User: The target is putative mothers against decapentaplegic-like 3, from Bilateria.

Target sequence: MSLNSIMPFNVNRNTPVVKRLLGFIKDQREENRKWCEKAVKSLEKKLKRTGGIDELDKAISTQNTNTKCVTIMRSLDGRLQIHLKKGLPHVIYCRLWRWPDLVSHHELKPVEHCEFAFHHKKEEVCVNPYHYTRVQTPGM

Starting binder: QPSARELLRRFYRYAMRNYGGRNSEFIERVYRRLRRRYRRRVRAGASEEEIFEELLRLIRRRIDNDDEFFQFLFAVLN

Modelled complex:
């Protein structure tokens, strides 16, 4: 049996860095797995041009706020579509890696040094989840 | 096929019609950046066809999904 018969049918689906990022996803329920994989793959594709995937991996694996911005292009409506769901990019990826119960962008505040935070409305948007903190609104 | 210059005008109308309101300031900035790119490429001797294709690639990056991009194309090519 050759090494190719063991590895080749799955080699091109996910790179090692994508596999690590998938492993850090907070919500590991089976019903969400395919969508979460699509969300990470969408981000890998968008970051390929800038090489930002390695900085994202560093931020998430070490939970480090002193990492660089990880940016994607801001769309005309400010939203990102992953499969059949559309949402704000920083909310999507903060939900994915930090707070699976995150509902609204109003719960997020950027860290001071995040130059490309969504709130700054620049041409790019930072999706580094460790560049945002969660503010909880008290109940009524 | 419209010229690159006409594509810019149609892009602006389409984007303001479909995404205007809270996004209007951002759309204005994107439009100004595309206009600067157009003028730069004209000065460098690029043809309208070359610039048209480049502007479409830049606009595609601002429209996240293929269905919305094809709707945009239909609107601006007709």
């Amino acid at each position: 049996m050759s090494l190719n018969s063991i590895m080749p049918f799955n080699v091109n689906r996910n790179t090692p860095v994508v596999k690590r990022l998938l492993g850090f996803i907070k919500d590991q329920r089976e019903e969400n797995r395919k969508w979460c994989e699509k969300a990470v793959k969408s981000l890998e594709k968008k970051l390929k041009r800038t090489g930002g995937i390695d900085e994202l991996d560093k931020a998430i694996s070490t939970q480090n706020t002193n990492t660089k911005c990880v940016t994607i292009m801001r769309s005309l409506d400010g939203r990102l579509q992953i499969h059949l769901k559309k949402g704000l990019p920083h909310v999507i990826y903060c939900r994915l890696w930090r707070w699976p119960d995150l509902v609204s962008h109003h719960e997020l505040k950027p860290v001071e040094h995040c130059e490309f935070a969504f709130h700054h409305k620049k041409e790019e948007v930072c999706v580094n989840p460790y560049h945002y903190t969660r503010v909880q609104t008290p109940g009524m | 096929q419209p010229s690159a210059r006409e594509l810019l005008r149609r892009f602006y109308r389409y984007a303001m019609r479909n995404y205007g309101g809270r996004n209007s300031e951002f759309i204005e900035r994107v439009y100004r950046r595309l206009r600067r790119r157009y003028r730069r490429r004209v000065r460098a001797g690029a043809s309208e066809e070359e610039i048209f294709e480049e502007l479409l690639r830049l606009i595609r990056r601002r429209i996240d999904n293929d269905d919305e991009f094809f709707q945009f194309l239909f609107a601006v090519l007709n």

All structures and binding effects here are computed, and none has been tested experimentally.

Might the variant with binder mutations Arg62 to Lys and Asp64 to Asn be expected to bind more poorly?

Model: Yes, far poorer binding is expected. Originally, Arg62 forms a salt bridge with target Glu123 and hydrogen bonds to the target's backbone, while Asp64 pairs with target Lys46. The variant has no reliable pose, and either mutation could be responsible.

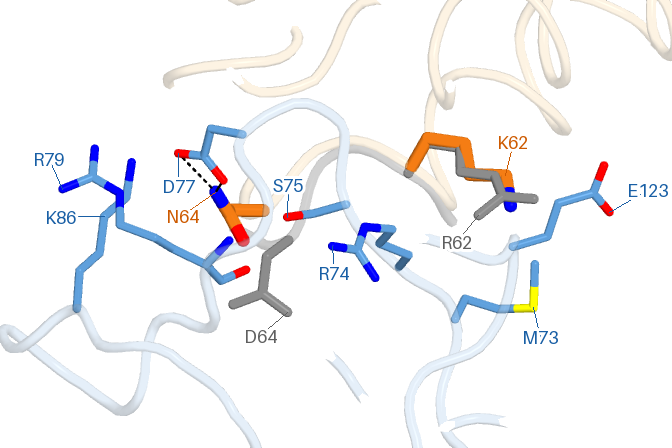
Arg62 to Lys and Asp64 to Asn near target Arg74, Lys86 and Glu123, with old side chains gray, new ones orange and target residues blue. The close-ups each come from a single predicted structure, whose polar contacts are dashed; the discussion ignores those that don't recur across predictions.

User: Phe26 to Tyr would impair predicted recognition. True?

Model: Not true; predicted recognition stays steady. Both rings, in the binder's second helix, rest against target Arg74, Leu76 and Glu123. Tyrosine adds a hydrogen bond to Arg74's backbone, but binder Arg62 loses two backbone bonds, perhaps cancelling the gain.

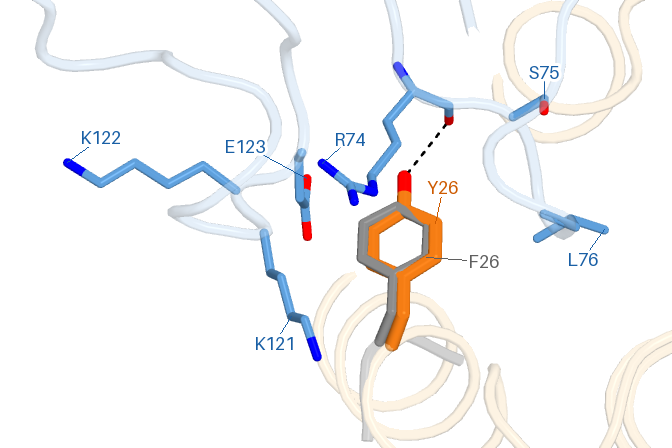
Phe26 to Tyr beside target Arg74, Leu76 and Glu123.

User: Is Asn23 to Asp worth synthesizing, judging by its predicted affinity?

Model: No, it is predicted to bind worse. Asn23 lies against target Asp77, whereas aspartate leaves that contact and only grazes target Lys121. A neutral side chain may fit this spot better.

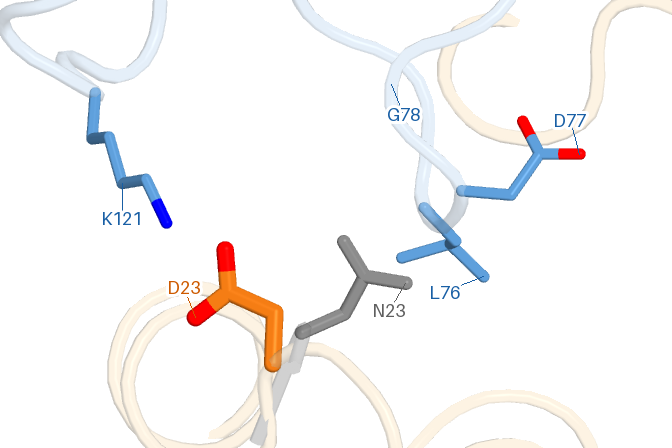
Asn23 to Asp near target Asp77 and Lys121.

User: Might Tyr19 to Asn with Glu68 to Ala be expected to weaken binding?

Model: Yes, weaker binding is expected. Asn19, in the first helix, keeps tyrosine's contacts with target Leu76 and Asp77. Ala68 escapes the like charge of Asp77 but gives up a salt bridge to target Lys86. That loss may matter, though neither mutation is isolated.

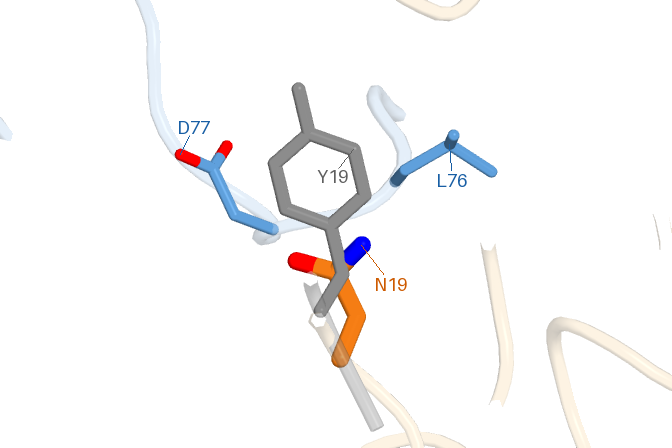
Tyr19 to Asn beside target Leu76 and Asp77.

User: Arg61 to Tyr with Arg62 to Ile would impair predicted recognition. True?

Model: True, predicted recognition is severely impaired, with no dependable pose. Tyr61 removes a positive charge near target Arg49, but isoleucine cannot supply Arg62's salt bridge or side-chain hydrogen bonds, a plausible cause.

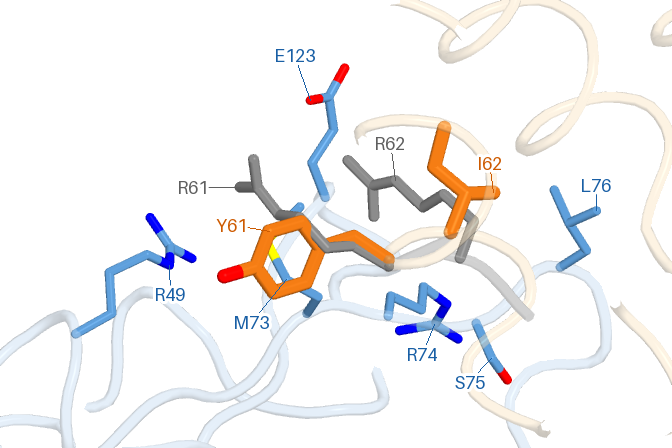
Arg61 to Tyr and Arg62 to Ile, overlaid on the earlier design's pose, near target Arg49, Leu76 and Glu123.

User: Is Arg62 to Lys alone worth making?

Model: No, it is predicted to bind far worse. This mutation at the end of the third helix suffices to leave the pose uncertain. Lysine keeps the charge, so arginine's branched guanidinium group, able to donate several hydrogen bonds at once, seems to be what this target loop needs.

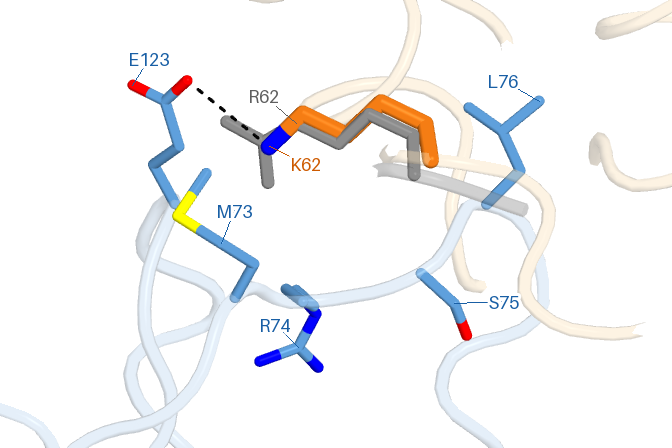
Arg62 to Lys near target Met73, Arg74, Leu76 and Glu123.

User: Might the Glu28 to Arg variant be expected to bind more poorly?

Model: No; it is expected to bind better, and becomes the running best. Neither residue at this second-helix position touches the target consistently, so contacts don't explain the gain.

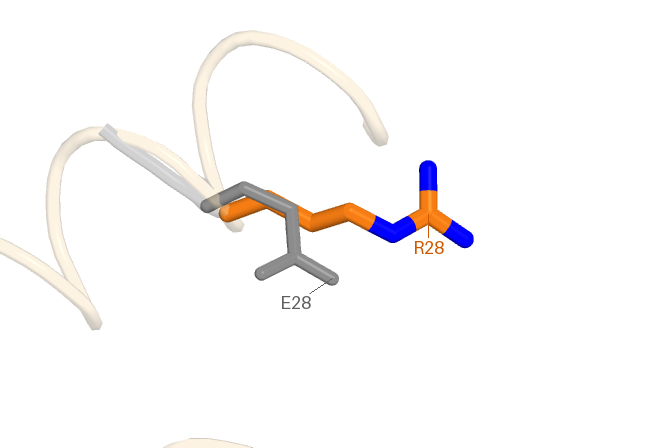
Glu28 to Arg, with no target residue close enough to draw.

User: Asn65 to Tyr with Glu68 to Asp would impair predicted recognition. True?

Model: True, recognition is predicted to fall below the running best. Tyr65 still touches target Gln81 but lacks asparagine's hydrogen bond to it, while Asp68 keeps the salt bridge to target Lys86. The missing bond is the likelier cause.

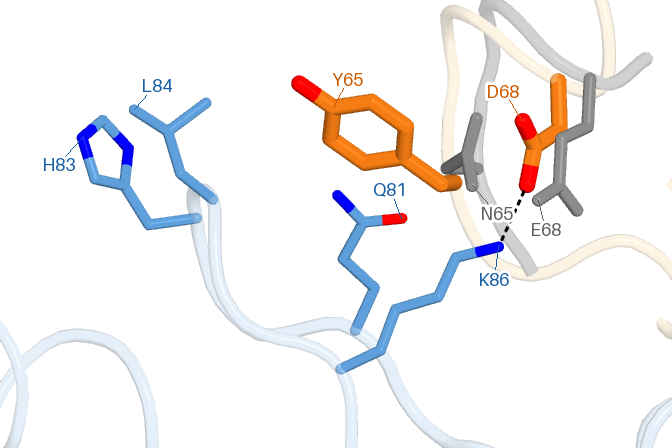
Asn65 to Tyr and Glu68 to Asp near target Gln81 and Lys86.

User: Is Tyr19 to His with Phe26 to Ile worth synthesizing?

Model: No, its modeled binding is far worse. His19 retains the contacts with target Leu76 and Asp77, but Ile26 reaches only Arg74, losing Leu76 and Glu123. This suggests that position 26 needs a broad ring, although histidine may contribute.

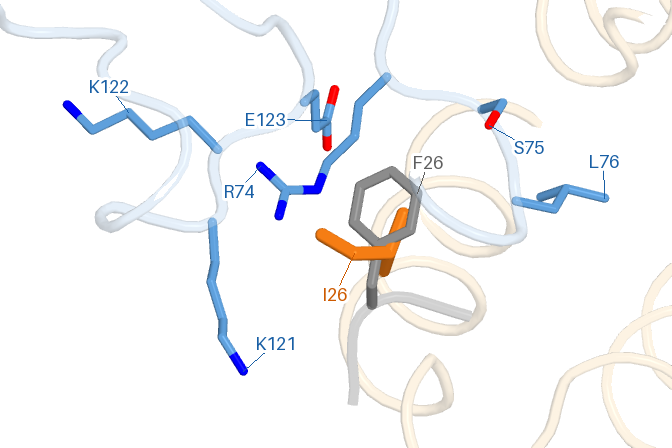
Phe26 to Ile near target Arg74, Leu76 and Glu123.

User: Might Arg61 to Gln, Glu68 to Asp and Phe74 to Gln together be expected to weaken binding?

Model: No; this variant is predicted to bind better, and becomes the running best. Gln61 only brushes target Met73, which Arg61 had been lying against. The shorter Asp68 holds target Lys86 without crowding Asp77, possibly easing repulsion. Binder position 74 makes no lasting target contact either way. No single mutation can be credited.

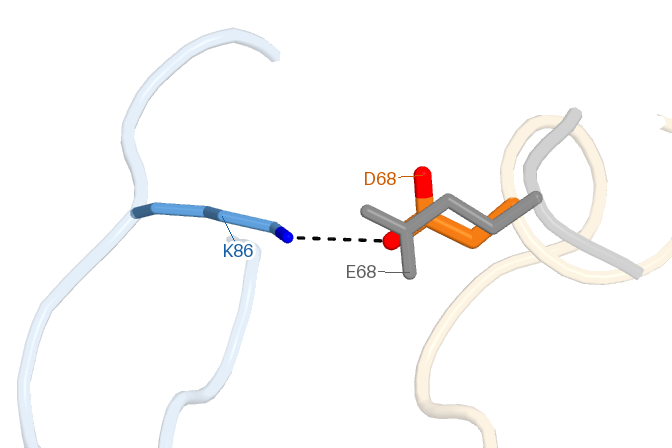
Glu68 to Asp beside target Lys86.

User: Gln1 to Gly would impair predicted recognition. True?

Model: Not true; predicted recognition is about the same. Neither residue at the binder's tip engages the target steadily, and Gln1 stays.

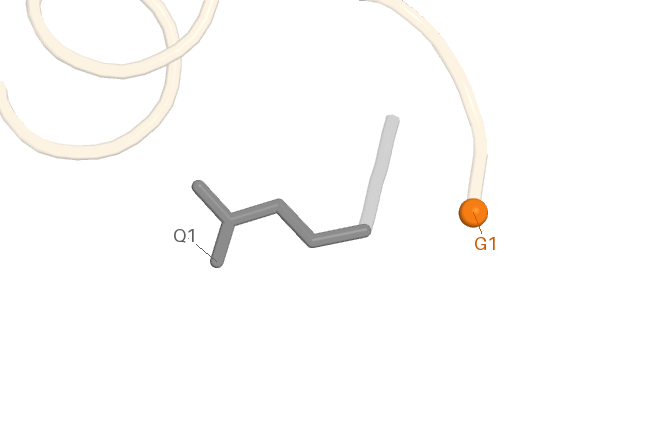
Gln1 to Gly, with no target residue within drawing range.

User: Is Asn23 to Lys with Asp68 back to Glu worth making?

Model: No, it is expected to bind far worse. Lys23 touches target Leu76 as well as Asp77, but forms no salt bridge. Glu68 keeps its bridge to target Lys86 while approaching Asp77 again, and binder Arg22 loses a backbone hydrogen bond to target Lys121.

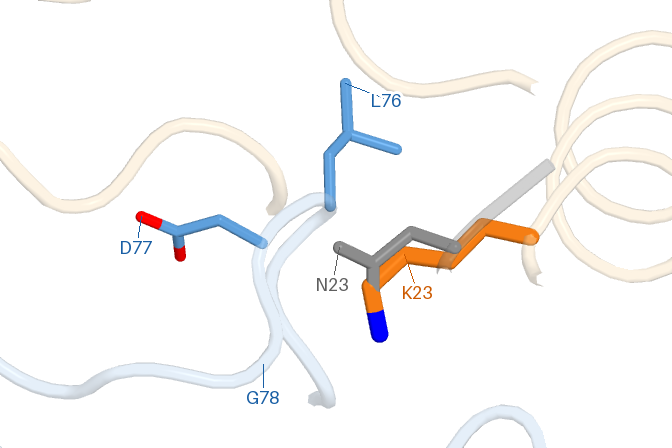
Asn23 to Lys beside target Leu76, Asp77 and Gly78.

User: Might Asn23 to Lys alone be expected to weaken binding?

Model: Yes, far poorer binding is expected even with Asp68 retained. Lysine again contacts target Leu76 and Asp77, and binder Arg22 again loses its bond. Since both charges fare badly here, asparagine's compact, neutral shape probably matters.

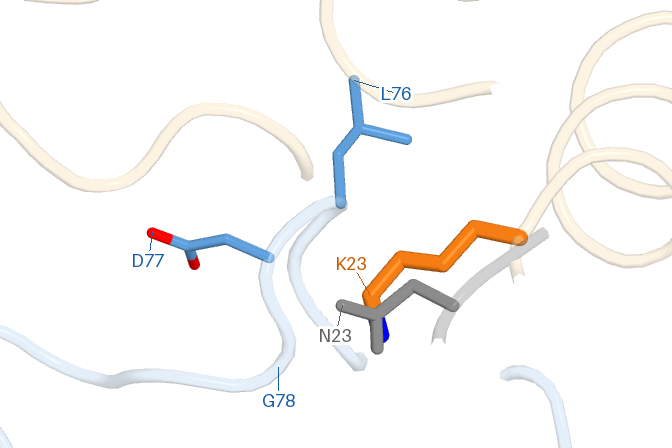
The single mutation Asn23 to Lys near target Leu76 and Asp77.

User: Arg29 to His would impair predicted recognition. True?

Model: Not true; predicted recognition holds steady. Arginine's hydrogen bond to the backbone of target Lys121 gives way to histidine's bond and packing with Glu123, apparently an even trade. The running best keeps Arg29.

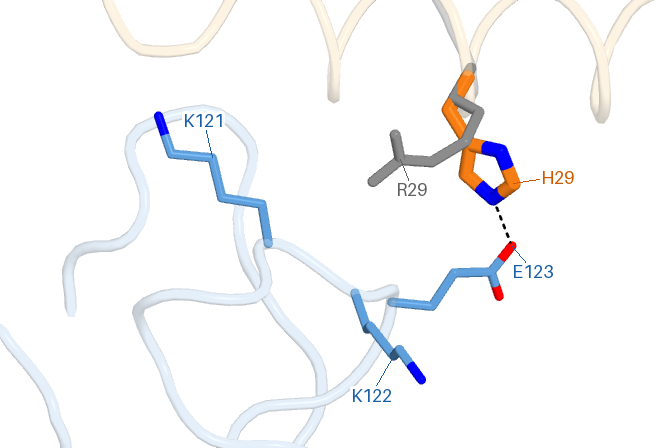
Arg29 to His near target Lys121 and Glu123.

User: Is Tyr19 to Ile with Asn65 to Ser worth synthesizing?

Model: Yes, likely worth it: predicted binding improves, making this the running best. Ile19 keeps the contacts with target Leu76 and Asp77, and binder Val30 now also meets Leu76. Ser65 preserves the hydrogen bond to target Gln81 and nestles against it. Either closer fit could explain the gain, which comes despite binder Asp68 nearing Asp77.

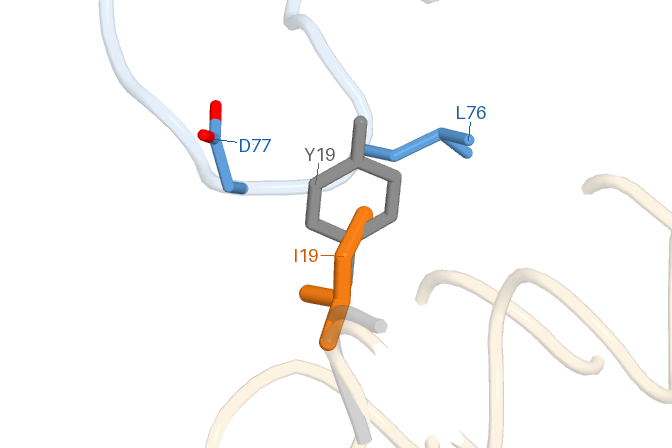
Tyr19 to Ile beside target Leu76 and Asp77.

User: Might the variant with Asn23 to Trp, Phe26 to Leu and Ile27 to Phe be expected to bind more poorly?

Model: Yes, far poorer binding is expected, and no credible pose emerges. Beforehand, Asn23 meets target Asp77, Phe26 covers target Leu76, and Ile27 just grazes it. Adding two bulky rings while removing another may spoil the fit around that loop, but the effects cannot be separated.

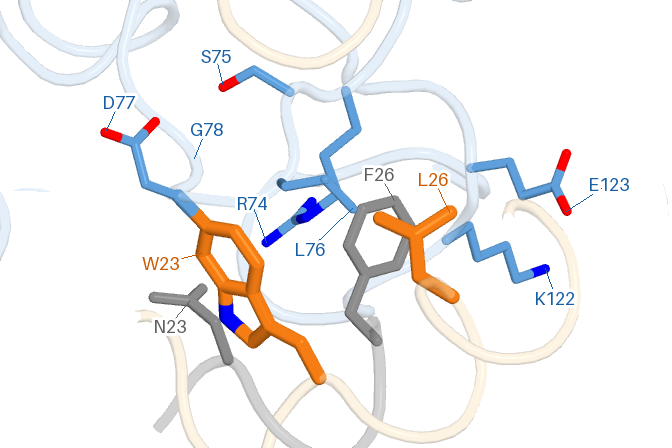
Asn23 to Trp and Phe26 to Leu near target Arg74, Leu76 and Asp77.

User: Which design is best overall, and what does this target want?

Model: The best carries Tyr19 to Ile, Glu28 to Arg, Arg61 to Gln, Asn65 to Ser, Glu68 to Asp and Phe74 to Gln. It is predicted to bind far better than the start, with a confidently modeled interface.

Final binder: QPSARELLRRFYRYAMRNIGGRNSEFIRRVYRRLRRRYRRRVRAGASEEEIFEELLRLIRQRIDSDDDFFQFLQAVLN

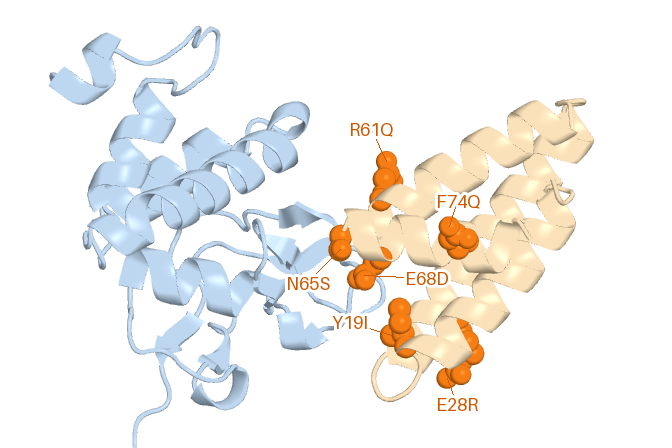
The final complex, target pale blue and binder pale orange, with side chains that differ from the start as orange spheres.

The predictions favor surrounding target Leu76 with hydrophobic binder residues: Phe11, Ile19, Val30 and an aromatic ring at 26. They favor arginine at binder position 62, bonding to that loop's backbone and joining binder Arg33 in pairing with target Glu123, and neutral Asn23 against target Asp77.

Alongside, the favored designs pair binder Asp64 with target Lys46, place a small hydrogen-bonding residue at 65 against target Gln81, and offer an acid at 68 to target Lys86. Binder positions 1 and 29 tolerate the changes tried.

The predictions argue most clearly against replacing Arg62, even with lysine, or putting a charge at 23. On evidence from combined mutations only, they also disfavor aliphatic residues at 26, bulky rings at 23, 27 or 65, and removing the acid at 68.